Designing a minibinder against a RelE/ParE family toxin

The target was a type II toxin-antitoxin system RelE/ParE family toxin from Actinomycetota.

Target sequence: MGRGRGRIAQPLSVTRRVIIRPAAEQDITDAVDWYAGRAPEQIGRFLDELAAAVTRSAESPRLFRTVHREVRRAALRVFPYFVWFVLDDDADLVRVIAVTHYRRDPAVVRSRLEG

Starting binder sequence: DLEKIIELAKEFGGYQNEDSLSERAQELIIEGFREIGLDEVADVYEKAAELYKNDPEAAMNYVIDELYENNDDEELFEKIDEIIVEGLKKFLNE

Predicted structure:
Amino acid sequence: MGRGRGRIAQPLSVTRRVIIRPAAEQDITDAVDWYAGRAPEQIGRFLDELAAAVTRSAESPRLFRTVHREVRRAALRVFPYFVWFVLDDDADLVRVIAVTHYRRDPAVVRSRLEG
Amino acid sequence: DLEKIIELAKEFGGYQNEDSLSERAQELIIEGFREIGLDEVADVYEKAAELYKNDPEAAMNYVIDELYENNDDEELFEKIDEIIVEGLKKFLNE
């Protein structure tokens, strides 16, 4: 009954664990650097939307259908970026493997699956 | 990790109050597309904003399907990026 909308996520994290792979961390750094040169005041909002997309991916990964093999894709709302992730059922875990602009060739993401 | 991303968002003044600010930013971006004559792009983003109210994933898939899938017009993609940035700057100046 007490499932209020005022939830503070930090005390009761029941979502899957998230691992952001080093290549995806570099993608995030590259995106932040791009906005730093164009709209530095939007870096906080970009990171906020990124965190929200990753959180949804961890909470309900199967709502994001696979687009190549086991890779799923979640879009940010305002920013033209995808979060690419794999659901690891064994470990109840989401692995973020890439964070790419909409126009980026998906072949980059596929190459990370082999690495 | 995810906690680090959330902490960085707060440090950069990320605005956790969320849907209404996103809607205003979207409106300014859509206006930006229309101002430079990209009316078809504006129409797609406008419909996506309406879809987002009930189904955020469908909204974003619609943008991808209409503008990005099977499209290699890199000049268009650069303009879209520029207008998104300009709309976000206008939003900040309001």

All structures and outcomes described here were computational predictions, judged at the binding interface rather than measured.

Step 1. Gly14Ala/Leu92Phe changed a binder loop glycine that grazed target Gly44 and Arg45, and a helix 5 leucine resting against target Glu41. The predicted interaction suffered, and the starting sequence remained the working design. The variant could not be placed reliably, so contacts could not show which mutation was responsible.

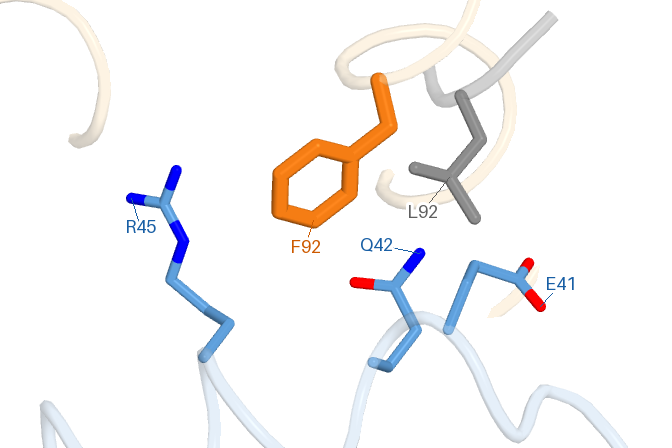
Leu92Phe near target Glu41, Gln42 and Arg45, with the old side chain gray, the new one orange and target residues blue. Here and below, any dashes link polar atoms that lie close in one sampled model; the text follows the consensus of the predictions, so the two can differ.

Step 2. Asp81Gln replaced a helix 5 aspartate that lay against target His101 and hydrogen-bonded to it. The result was predicted to bind far more loosely than the working design. No dependable binding arrangement emerged, perhaps because pairing with His101 needed a short, negatively charged side chain.

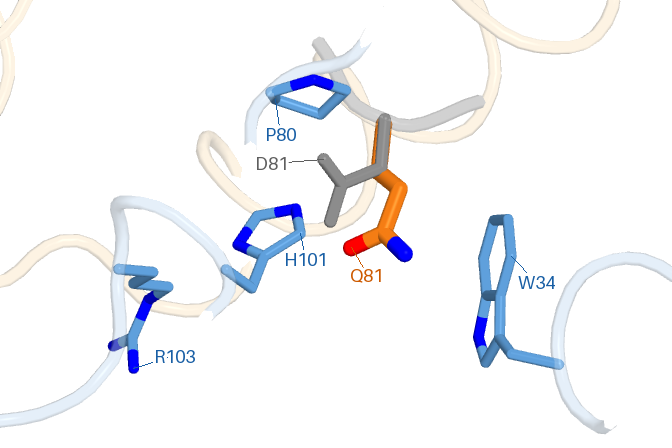
Asp81Gln with target Trp34, Pro80, His101 and Arg103.

Step 3. Ala9Phe/Gln16Phe altered a helix 1 alanine seated against target Leu47 and Asp48, and a loop glutamine that brushed Asp48. Modelled engagement of the target waned. The binder's placement became uncertain; the bulky rings may have crowded the interface, but neither was tested alone.

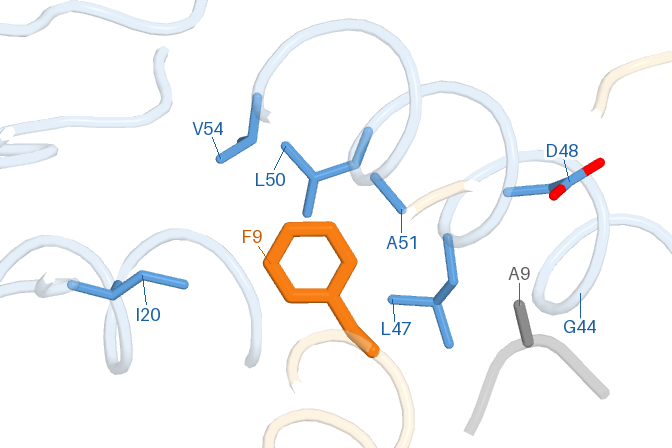
Ala9Phe, with the variant overlaid on the earlier design's pose, near target Leu47, Asp48 and Ala51.

Step 4. Val85Ile enlarged a helix 5 residue that leaned on target Trp34. The predicted interaction benefited, and the mutation entered the working design. Isoleucine kept Trp34 and also reached target Tyr35 and Ala39, suggesting that its extra carbon filled spare room on a hydrophobic patch.

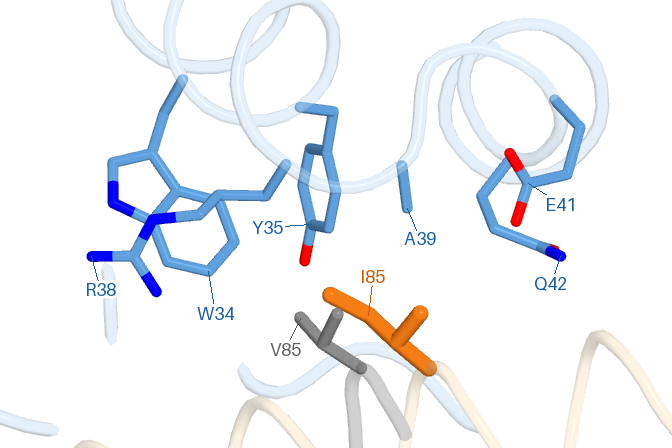
Val85Ile with target Trp34, Tyr35 and Ala39.

Step 5. Ala9Thr put a branched, polar residue where helix 1 met target Leu47 and Asp48. The variant was expected to bind about as tightly as the working design and was not kept. Threonine made no consistent target contact, and binder Gln26 lost its packing against target Arg77, losses that apparently cost little.

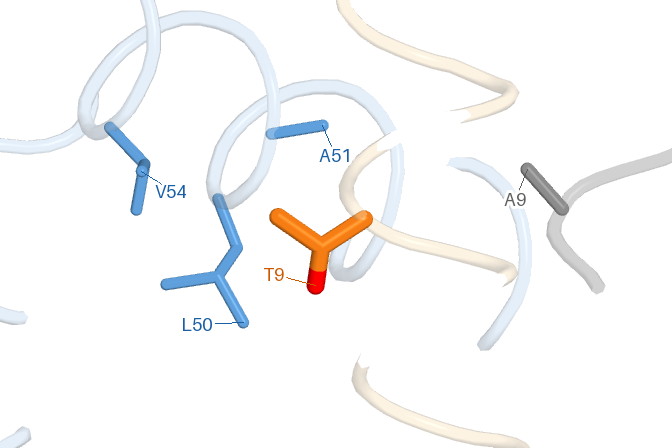
Ala9Thr, with the old binder overlaid on the new pose, near target Leu50, Ala51 and Val54.

Step 6. Leu21Lys/Glu74Asp changed a helix 2 leucine that skimmed target Arg45, and a helix 5 glutamate salt-bridged to target Arg103. Predicted engagement intensified greatly, and both mutations were carried forward. Each new residue kept its predecessor's contact. Elsewhere, binder Leu88 gained packing against target Arg45, while binder Gln26 and Asp81 lost theirs against target Arg77 and Trp34, respectively. These shifts did not explain so large a gain.

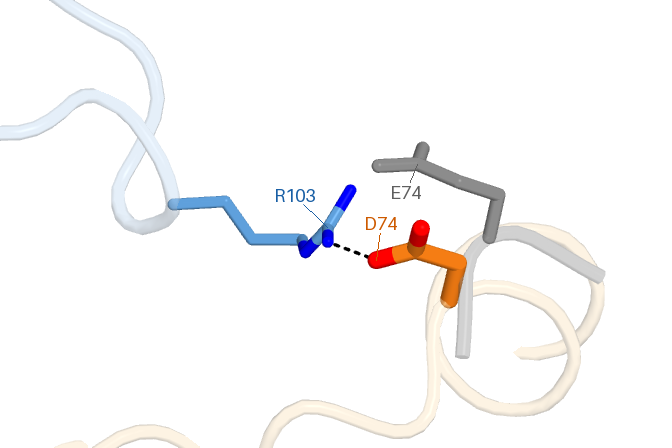
Glu74Asp with target Arg103.

Step 7. Gln26Met replaced a helix 2 residue in faint contact with target Arg77 and Val78. The computed interaction was essentially unaffected, so glutamine stayed. Methionine settled against Val78, a reasonable hydrophobic pairing that seemed to add little.

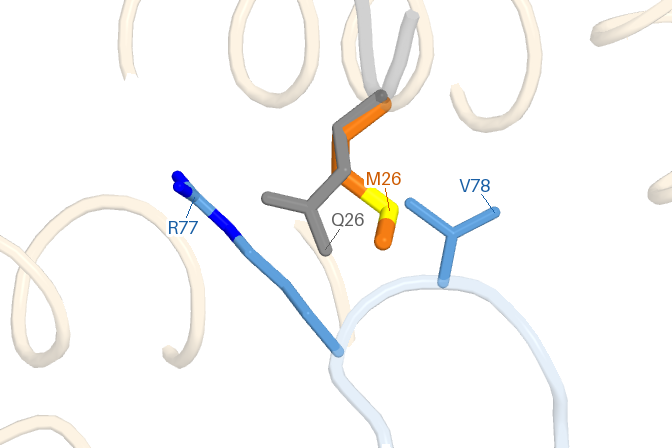
Gln26Met with target Arg77 and Val78.

Step 8. Ile64Tyr changed a helix 4 residue nestled against target Phe82 and Tyr102. The variant was predicted to bind more tightly and became the working design. Tyrosine kept both partners and added target Arg73. Binder Asn61 also hydrogen-bonded to Arg73, while binder Glu57 met target Ala74 and hydrogen-bonded to the backbone of target Ala75. The broader ring probably helped seat helix 4 along the target's strands.

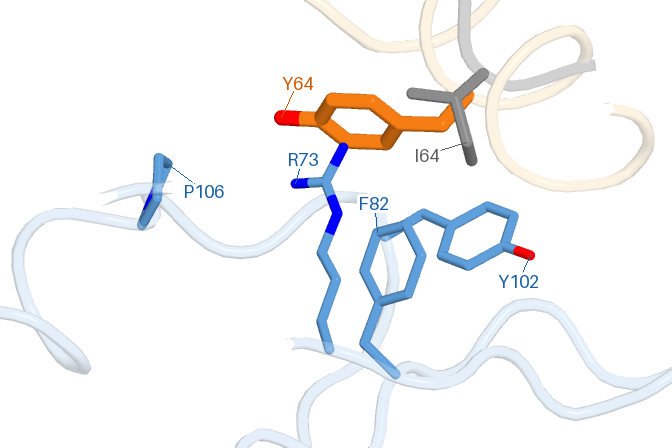
Ile64Tyr with target Arg73, Phe82 and Tyr102.

Step 9. Leu2Lys introduced a charge where helix 1 rested on target Ala51 and Val54. Modelled engagement persisted about unchanged, and leucine stayed. Lysine lay instead against target Ile19, Ile20 and Glu25. Helix 1 gained other contacts with target Val18 and Ala51 but lost some with Ile43, Asp48 and Leu50, an apparently even trade.

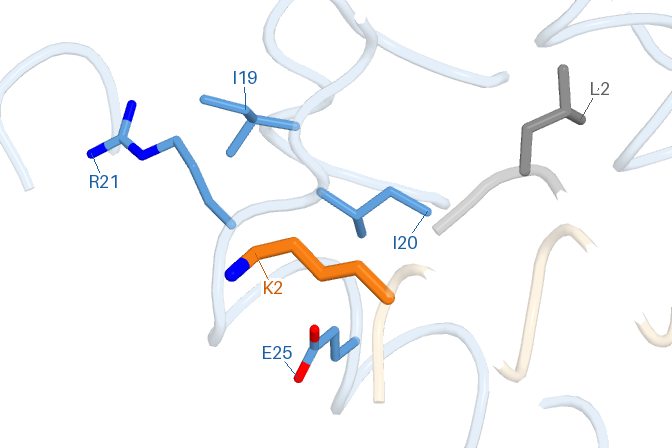
Leu2Lys, with the old binder overlaid on the new pose, near target Ile19, Ile20 and Glu25.

Step 10. Phe77Gln removed a helix 5 ring that lay against target Arg103. The predicted interaction was largely unaffected, and the mutation was set aside. Glutamine still met Arg103, although binder Asp81 lost its packing against target His101. An aromatic ring seemed unnecessary here.

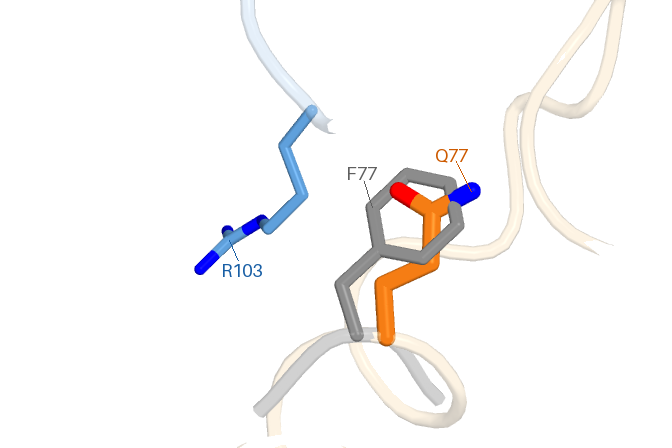
Phe77Gln with target Arg103.

Step 11. Asp1Ser/Asp74Glu changed the binder's first residue, which brushed target Ile20 and Glu25, and restored glutamate at the helix 5 salt bridge to target Arg103. Predicted binding was about as tight as before, and neither mutation was kept. Both positions retained their contacts. Unless Ser1 masked a loss, this pointed to Leu21Lys as the likelier source of the gain in step 6.

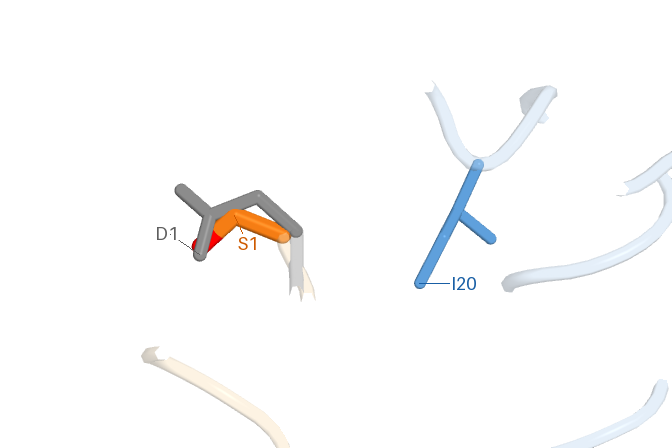
Asp1Ser with target Ile20.

Step 12. Ile6Val/Tyr68Glu altered a helix 1 residue that grazed target Ala51, and a helix 4 tyrosine pressed against target Tyr102 and Arg103. Computed engagement waned sharply, and the pair was dropped. Val6 still grazed Ala51, but Glu68 only brushed target Pro106. Binder Glu57 traded target Ala74 and Ala75 for the backbone of Arg65, and binder Val63 met Tyr102. Losing the ring was the likelier cause, though it was not isolated.

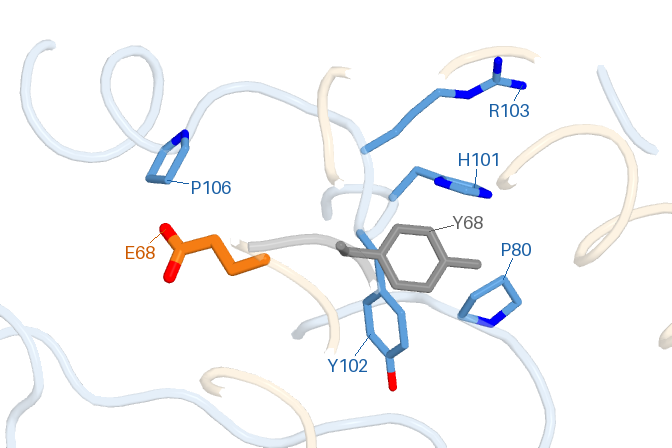
Tyr68Glu with target Tyr102, Arg103 and Pro106.

Step 13. Tyr68Lys/Leu88Val replaced the same tyrosine beside target Tyr102 and Arg103, and a helix 5 leucine lodged among target Gln42, Arg45, Val78 and Phe79. The predicted interaction suffered greatly, so the working design stood. Lys68 found no lasting partner, the shorter Val88 reached only Gln42, and binder Glu57 shifted as in step 12. Lost packing at either mutated site could have contributed.

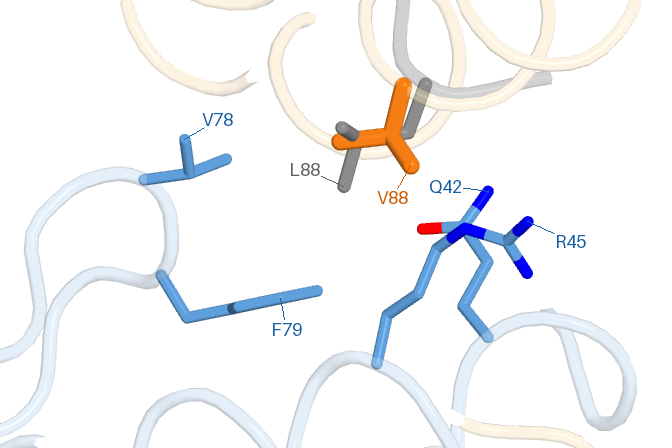
Leu88Val with target Gln42, Arg45, Val78 and Phe79.

Step 14. Ile29Leu reshaped a helix 2 residue in marginal contact with target Val78. The variant was predicted to bind far more loosely and was discarded. Leucine kept that faint contact, but binder Phe12, Glu57 and Asp81 lost packing against target Leu47, Ala74 and His101, respectively. Local contacts did not explain the drop; the altered branching may have disturbed how the binder's helices fitted together.

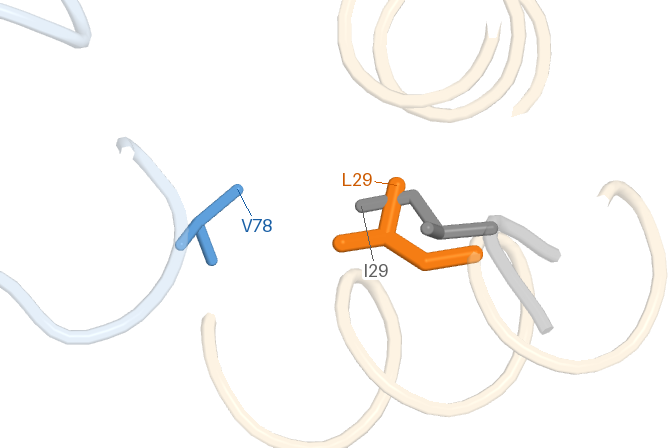
Ile29Leu with target Val78.

Step 15. Glu78Gln neutralized a helix 5 residue that by then only skimmed target Arg103. Predicted engagement persisted much as before, and glutamate stayed. Glutamine held no regular target contact, suggesting that this charge had been contributing little.

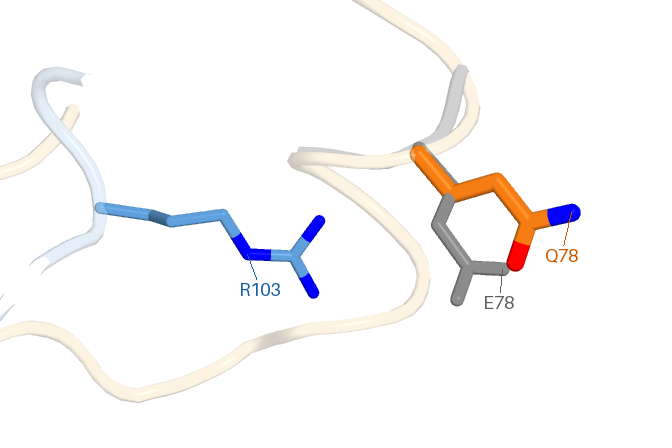
Glu78Gln with target Arg103.

Step 16. Lys21Arg exchanged positive side chains where helix 2 lightly touched target Arg45. The modelled interaction was practically unaffected, and lysine stayed. Arginine had no stable target partner, while binder Pro56 replaced Ser22 against target Arg77. Any advantage of these residues over leucine was therefore probably indirect.

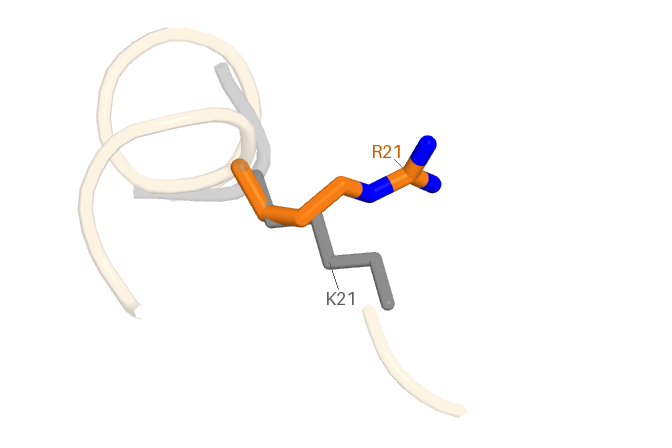
Lys21Arg, with no target residue close enough to be drawn.

Step 17. Asp74Tyr replaced the helix 5 aspartate salt-bridged to target Arg103. The variant was expected to bind about as tightly as the working design and was not adopted. Tyrosine lay against Arg103, suggesting that packing could stand in for the charge pair.

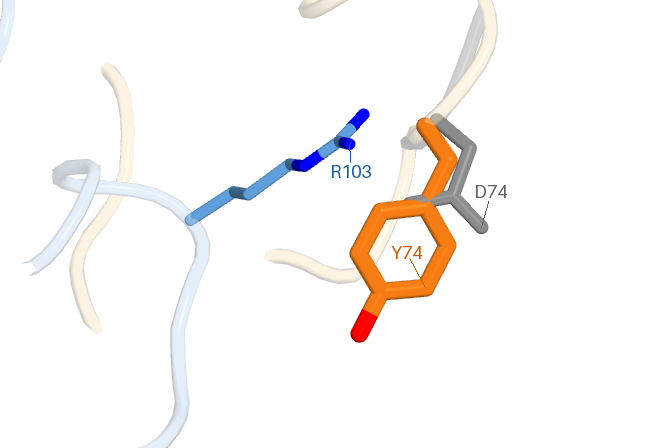
Asp74Tyr with target Arg103.

The best design overall carried Leu21Lys/Ile64Tyr/Glu74Asp/Val85Ile. Its interface was modelled with confidence, and its predicted binding was far better than the starting design's.

Final binder sequence: DLEKIIELAKEFGGYQNEDSKSERAQELIIEGFREIGLDEVADVYEKAAELYKNDPEAAMNYVYDELYENNDDDELFEKIDEIIIEGLKKFLNE

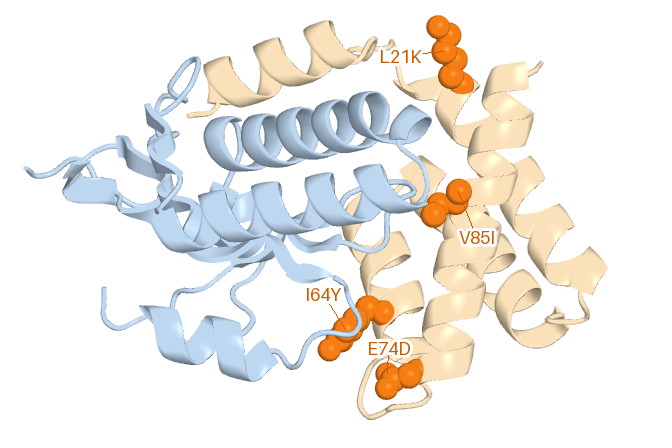
The whole final complex, with the target pale blue, the binder pale orange and side chains that differ from the start as orange spheres.

The predictions favored a binder that covered the target's aromatic and hydrophobic patches with helices 4 and 5. Binder position 64 preferred tyrosine, spanning target Arg73, Phe82 and Tyr102, and position 85 preferred isoleucine, spanning target Trp34, Tyr35 and Ala39. The short, acidic binder Asp81 was favored opposite target His101. Paired mutations argued less directly for keeping binder Tyr68 against target Tyr102 and Arg103, binder Leu88 against target Val78 and Phe79, and lysine or arginine at binder position 21.

Binder positions 2, 26, 74, 77 and 78 tolerated the alternatives tried, and a new contact alone did not ensure a predicted gain. The predictions disfavored glutamine at binder position 81 and leucine at 29, conservative as both looked. They also disfavored the pairs that put a charge at binder position 68, or added bulk at 9 and 16 or at 14 and 92.